# Editing a minibinder against endolysin

Target, endolysin: MMSRFRKAGIGVTAAGAMAMALIGGFEGFSLKSYPDIIGVWTACYGETKGIHSGMTFTKKQCDDMFLKSLVEHEDGMRKCLKTPDNIPDKPYIAFISLTYNIGTGGFCNGTMPKLINAGKIKEACNFLVNYNKAGGKIVNGLMKRREKEKQFCLSGL

Starting binder: MRRALNAMVAPDEESGTLIAYVLLRNDDGSSPFAEIRFSPDDDRDAIRRAFRRNGIEADDRFVERLYEKLKEYR

A model of the two together, with the target as the first chain:
Amino acid sequence: MMSRFRKAGIGVTAAGAMAMALIGGFEGFSLKSYPDIIGVWTACYGETKGIHSGMTFTKKQCDDMFLKSLVEHEDGMRKCLKTPDNIPDKPYIAFISLTYNIGTGGFCNGTMPKLINAGKIKEACNFLVNYNKAGGKIVNGLMKRREKEKQFCLSGL
Amino acid sequence: MRRALNAMVAPDEESGTLIAYVLLRNDDGSSPFAEIRFSPDDDRDAIRRAFRRNGIEADDRFVERLYEKLKEYR
Repeated sequence: MMSRFRKAGIGVTAAGAMAMALIGGFEGFSLKSYPDIIGVWTACYGETKGIHSGMTFTKKQCDDMFLKSLVEHEDGMRKCLKTPDNIPDKPYIAFISLTYNIGTGGFCNGTMPKLINAGKIKEACNFLVNYNKAGGKIVNGLMKRREKEKQFCLSGL
Repeated sequence: MRRALNAMVAPDEESGTLIAYVLLRNDDGSSPFAEIRFSPDDDRDAIRRAFRRNGIEADDRFVERLYEKLKEYR
């Protein structure tokens, strides 16, 4: 499968670096594993898969894990889109930022694929701000993140 | 002066240089990217000079992290 973020022979691409910088900024960063607010063991850029107490990573290990995870989320997002290669880079990265945050299931089962598959990319960018709830309540931190993702998305049109 | 929030580096195969994609915070709340070219051999002072030329504020820890990323390509 072809990734927009990673290319054989060169590693991370320009789009990959931008995605990692944007999304990594939202997720925070820790070289040591820690339990999140609900007790889930977390490390690096919000990684939880295979993370246990007492783990420590290098910066390179975290970056490599992060890129791999972004490519995995990219693959999941692409499977619910009709023509993902037609999406401009910055909207594409914004949509991946949402997918990384809410999961591929959350992305694919919502409104975003409908807008994107209808070719309504500007509308999809604007719709990002509607993903602002946790536990049924609006969360200010999510609102701020969604607005930044929206502005980044729109800057690519 | 704009504050650096995060950065990642990708190689530019055509020029043989590296491009740092620096996420910024402007005073108006927007977060644009700056694209700054570096050599893998650039030192911390070269990074600080490049940020100054671009009106970018970054603490020493940020400069150190970027320096280590550049070194990965040596």

All structures and binding effects described here were computed, and none were measured.

## Y21D and L23I

The starting binder was the first reference. Its second strand held Tyr21, which lay against target Ala14, Ala17 and Met18, and Leu23, which met target Leu22. With aspartate and isoleucine in their places, the variant was expected to be a far weaker binder. It could not be placed reliably on the target. Burying a charge on a nonpolar surface may have been costly, though the two edits were not separated.

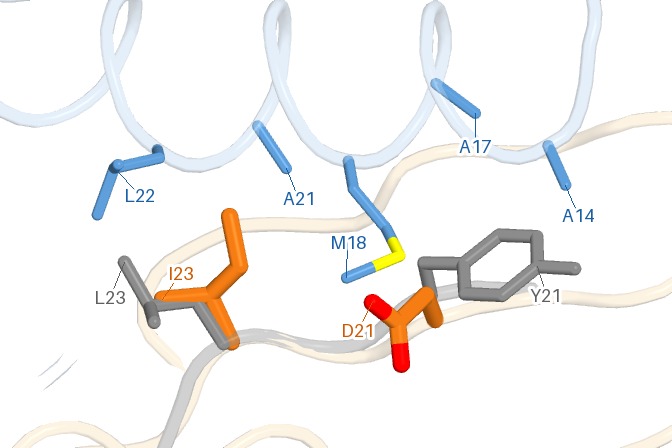
Y21D and L23I laid onto the reference pose near target Ala14, Ala17, Met18 and Leu22, with old side chains gray, new ones orange and target residues blue. These views use one predicted model apiece and draw its polar contacts as dashes; the text counts only contacts that most of the models share.

## R65M

Arg65, in the binder's second helix, had no lasting contact with the target. Methionine there was expected to give a stronger binder, and this variant became the reference. Met65 only grazed target Lys59, so the benefit may have come from removing a positive charge near that lysine.

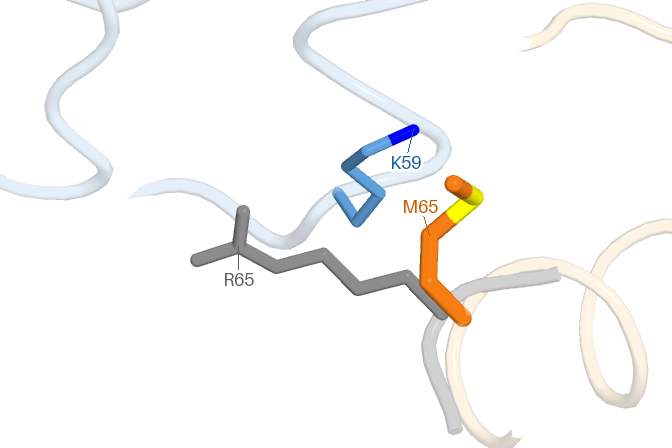
R65M beside target Lys59.

## F33W

On the binder's third strand, Phe33 rested against target Met18, Ala21 and Phe152. Enlarging it to tryptophan made for a much weaker predicted binder. Trp33 kept those partners and added target Leu22, but binder Asn6 lost its packing against target Ala21. The larger ring may have strained the surrounding fit.

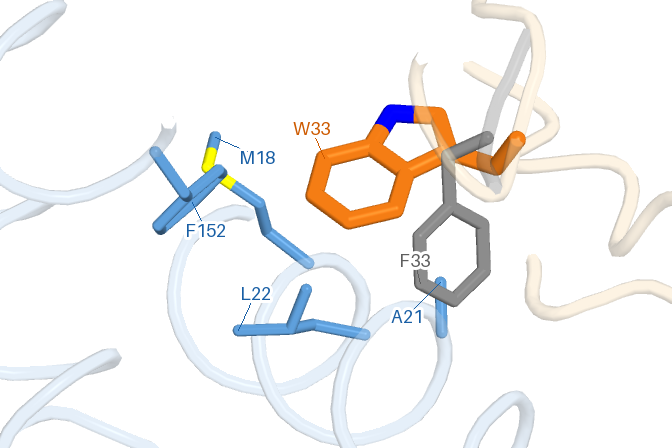
F33W, with the old binder laid onto the new pose, near target Met18, Ala21, Leu22 and Phe152.

## Y21W

Tryptophan replaced binder Tyr21 over target Ala14, Ala17 and Met18. A far weaker binder was expected. Trp21 hydrogen-bonded to the target's Ala14 backbone and still met the other two residues, but binder Leu23 came away from target Leu22. Despite contacts gained elsewhere, the site seemed better matched to tyrosine's size.

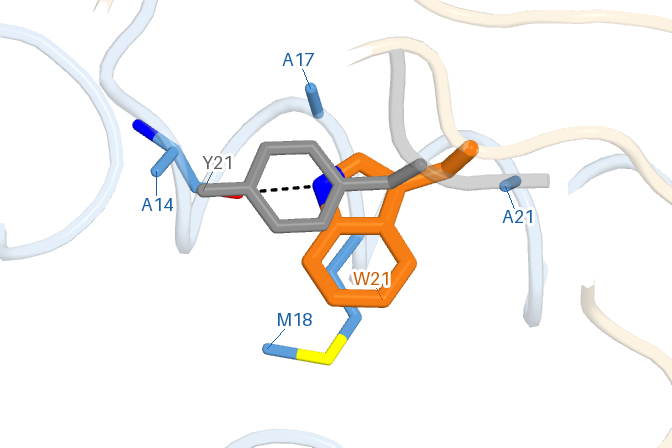
Y21W among target Ala14, Ala17, Met18 and Ala21.

## L23I and F33Y

Binder Leu23, next to target Leu22, became isoleucine, while Phe33, against target Met18, Ala21 and Phe152, became tyrosine. The prediction was a much weaker binder. The pose shifted: Ile23 moved to target Ala21 and Tyr45, and binder Asn6 lost its hydrogen bond to the target's Ala21 backbone. Either the altered branching or the added hydroxyl could have disturbed the packing.

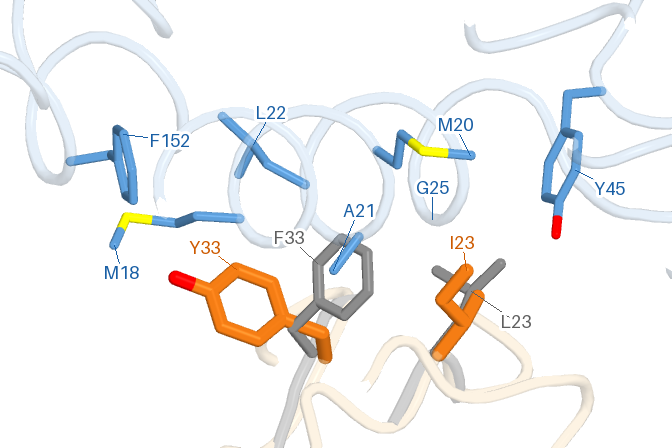
F33Y and L23I, with the old binder overlaid on the new pose, near target Ala21, Leu22, Tyr45 and Phe152.

## F33P and K69R

Proline took the nonpolar site of binder Phe33, and arginine replaced Lys69, a second-helix residue salt-bridged to target Asp63 and close to target Lys59. This variant was expected to be a weaker binder. Arg69 kept the bridge, while Pro33 met target Ala21 and Leu22 in a shifted pose. Proline suits strands poorly, making it the likelier cause.

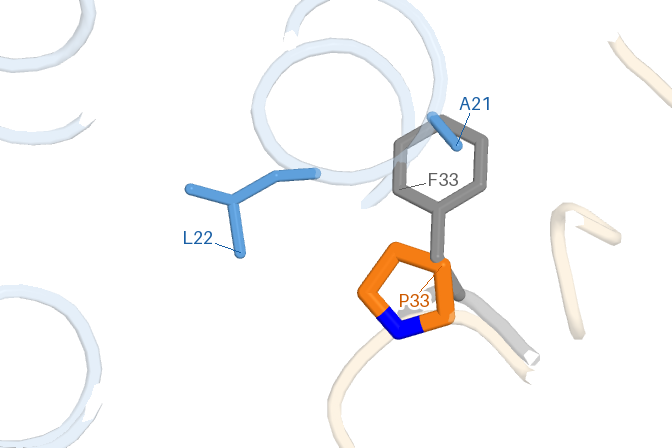
F33P, with the old binder overlaid on the new pose, beside target Ala21 and Leu22.

## F33S and Y73N

Binder Phe33 became serine, and Tyr73, which brushed target Val12, became asparagine. Together they gave a far weaker predicted binder. Ser33 scarcely reached target Ala21, Asn73 had no steady partner, and the pose moved. A small polar side chain probably left the patch around target Phe152 uncovered, although either edit could have contributed.

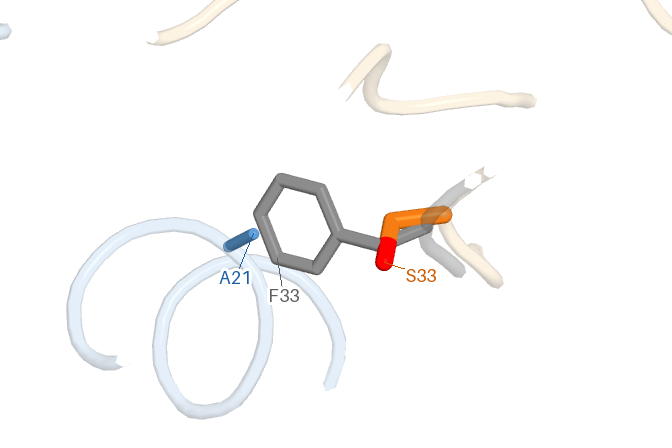
F33S, with the old binder laid onto the new pose, near target Ala21.

## A10V

Ala10, on the binder's first strand, sat against target Val12 and Thr13. With valine there, the design was expected to be a much weaker binder. Val10 retained only Val12, and binder Glu13 lost both target Ile10 and a salt bridge to target Lys7. There was apparently little room for a branched side chain.

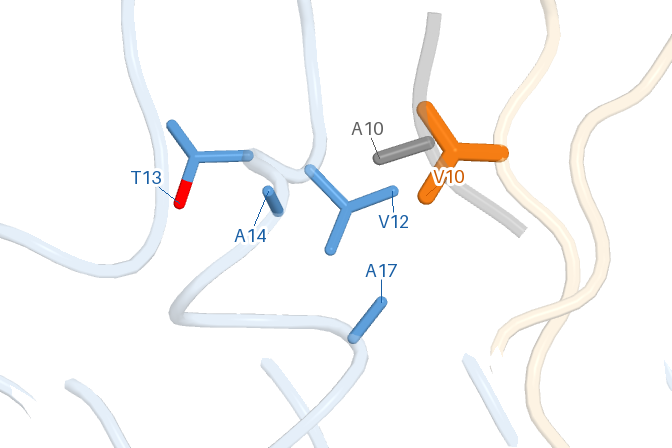
A10V near target Val12, Thr13, Ala14 and Ala17.

## M8A and F33M

Alanine replaced binder Met8, a first-strand residue touching target Ala17, Met20, Ala21 and Asp63. Methionine replaced Phe33 against target Met18, Ala21 and Phe152. The pair was expected to make a stronger binder and joined R65M in the reference.

Ala8 kept all its partners except Asp63, while Met33 traded Met18 for target Leu22. Binder Asn6 gained a hydrogen bond to the target's Met20 backbone, and binder Ser31 reached target Lys148. A smaller side chain and a more flexible one may have let the sheet settle closer, but neither edit was tried alone.

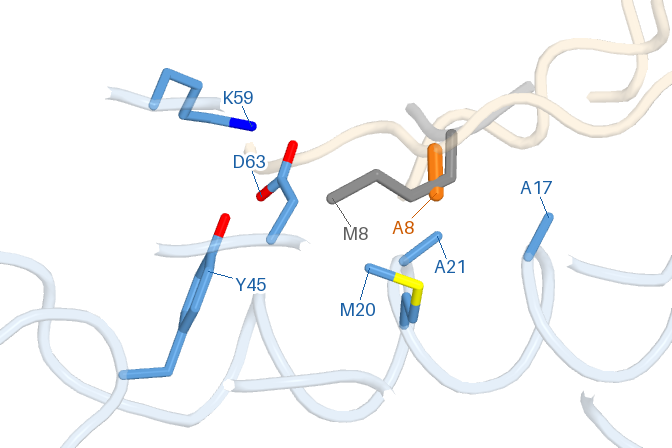
M8A near target Ala17, Met20, Ala21 and Asp63.

## A7P and L23F

Binder Ala7, lightly touching target Ala21, became proline, and Leu23, against target Leu22, became phenylalanine. A far weaker binder was predicted. Phe23 reached further, to target Gly25 and Phe26, but Pro7 made no steady contact and binder Asn6 lost its bond to the target's Ala21 backbone. Strand distortion or ring bulk could have been responsible.

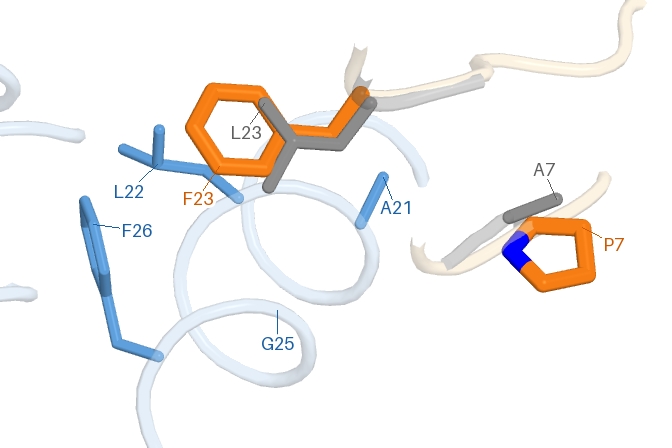
L23F and A7P near target Ala21, Leu22, Gly25 and Phe26.

## E13L and M65Q

Leucine replaced the binder's loop residue Glu13, beside target Ile10, and glutamine replaced Met65, beside target Lys59. The variant was expected to be an about equally strong binder, and the reference stayed. Both contacts persisted, suggesting tolerant positions. Glutamine, like methionine, put no positive charge near the lysine.

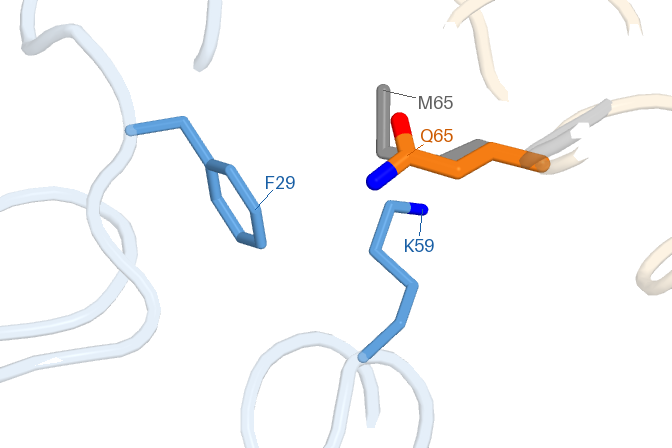
M65Q near target Phe29 and Lys59.

## E72L

Glu72, on the binder's second helix, only skimmed target Lys60. Changing it to leucine gave a weaker predicted binder. Leu72 made the same faint contact, so the contacts did not explain the result, though a longer-range charge attraction may have been lost.

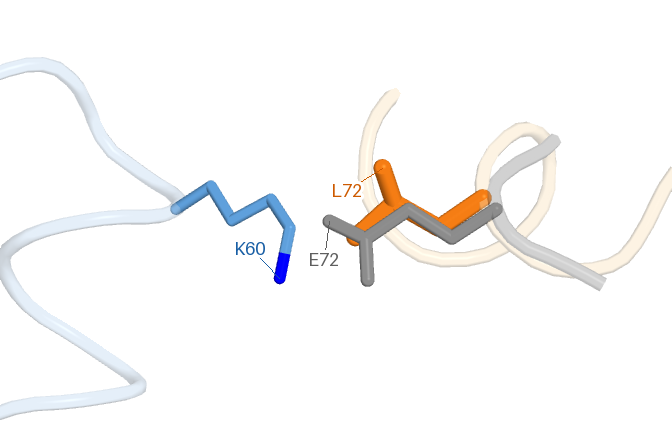
E72L beside target Lys60.

## A8P and L23E

Binder Ala8, over target Ala17, Met20 and Ala21, became proline, while Leu23, against target Leu22, became glutamate. The expectation was a much weaker binder. Pro8 kept its partners, but Glu23 left Leu22 for target Gly25, and binder Asn6 lost its bonds to the target backbone. A proline in the strand and a charge on a nonpolar surface were both plausible causes.

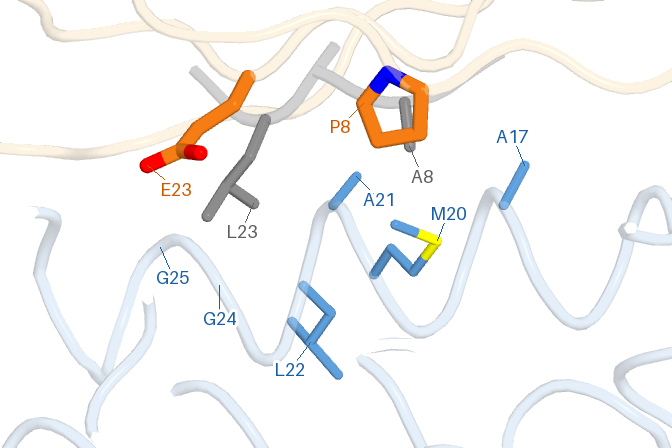
A8P and L23E near target Ala17, Met20, Ala21, Leu22 and Gly25.

## N6H and L23V

Histidine replaced binder Asn6, which hydrogen-bonded from the first strand to the backbone of target Met20 and Ala21. Valine replaced Leu23 beside target Leu22. This was expected to be a weaker binder. His6 packed more widely but kept only the Met20 bond, and Val23 met target Ala21 instead of Leu22. The extra packing apparently did not offset those losses.

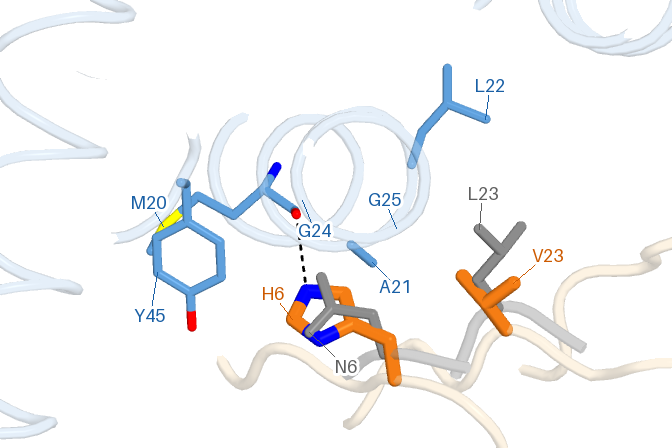
N6H and L23V near target Met20, Ala21, Leu22, Gly24, Gly25 and Tyr45.

## V9L

Val9, in the binder's first strand, made glancing contact with target Val12 and Ala17. Leucine there was predicted to give a weaker binder. Its contacts were just as slight, and binder Asn6 gained packing against target Ala21, leaving no clear explanation.

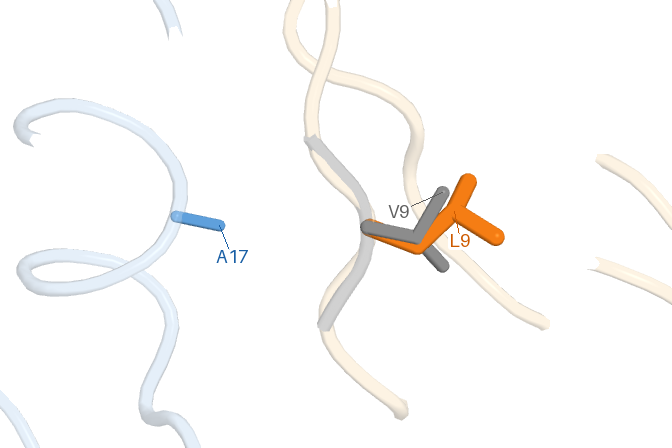
V9L beside target Ala17.

## P11S

Binder Pro11, a first-strand residue brushing target Ile10 and Val12, became serine. Expected binding was about unchanged, and the edit was not kept. Ser11 had no steady partner and binder Ala10 lost target Thr13, suggesting that these contacts mattered little.

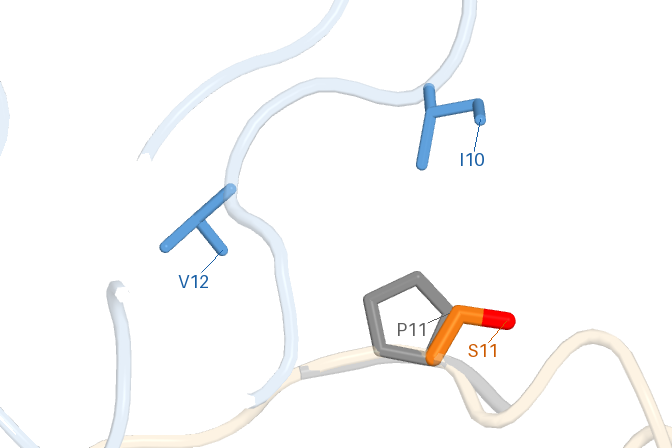
P11S near target Ile10 and Val12.

## R65M, M8A and F33M together

The best design carried these three edits and was expected to be a far stronger binder than the start, with a confidently modelled interface.

Final binder: MRRALNAAVAPDEESGTLIAYVLLRNDDGSSPMAEIRFSPDDDRDAIRRAFRRNGIEADDRFVEMLYEKLKEYR

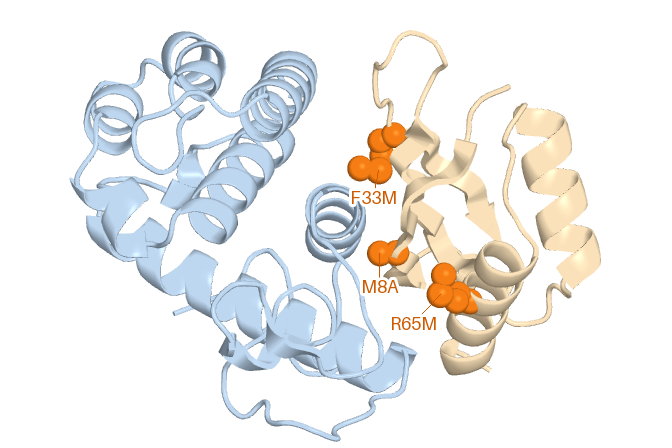
The final complex, with the target pale blue, the binder pale orange and the side chains changed by M8A, F33M and R65M as orange spheres.

## What this target wants

The predictions favored a sheet fitted closely against the target's largely nonpolar helix from Ala14 to Gly25. On the binder, that meant small alanines at 8 and 10, tyrosine at 21, leucine at 23 and flexible methionine at 33, with the gains at 8 and 33 seen only together. Binder Asn6 supplied hydrogen bonds to the target backbone. Along the binder's second helix, the predictions favored a neutral residue at 65 and glutamate at 72, while Lys69 held a salt bridge to target Asp63.

They disfavored extra bulk at binder positions 9, 10, 21 and 33. Variants that put prolines into the strands, acids at 21 or 23, or serine at 33 also fared poorly, though each carried a second edit. New contacts often failed to compensate for disturbing the existing fit.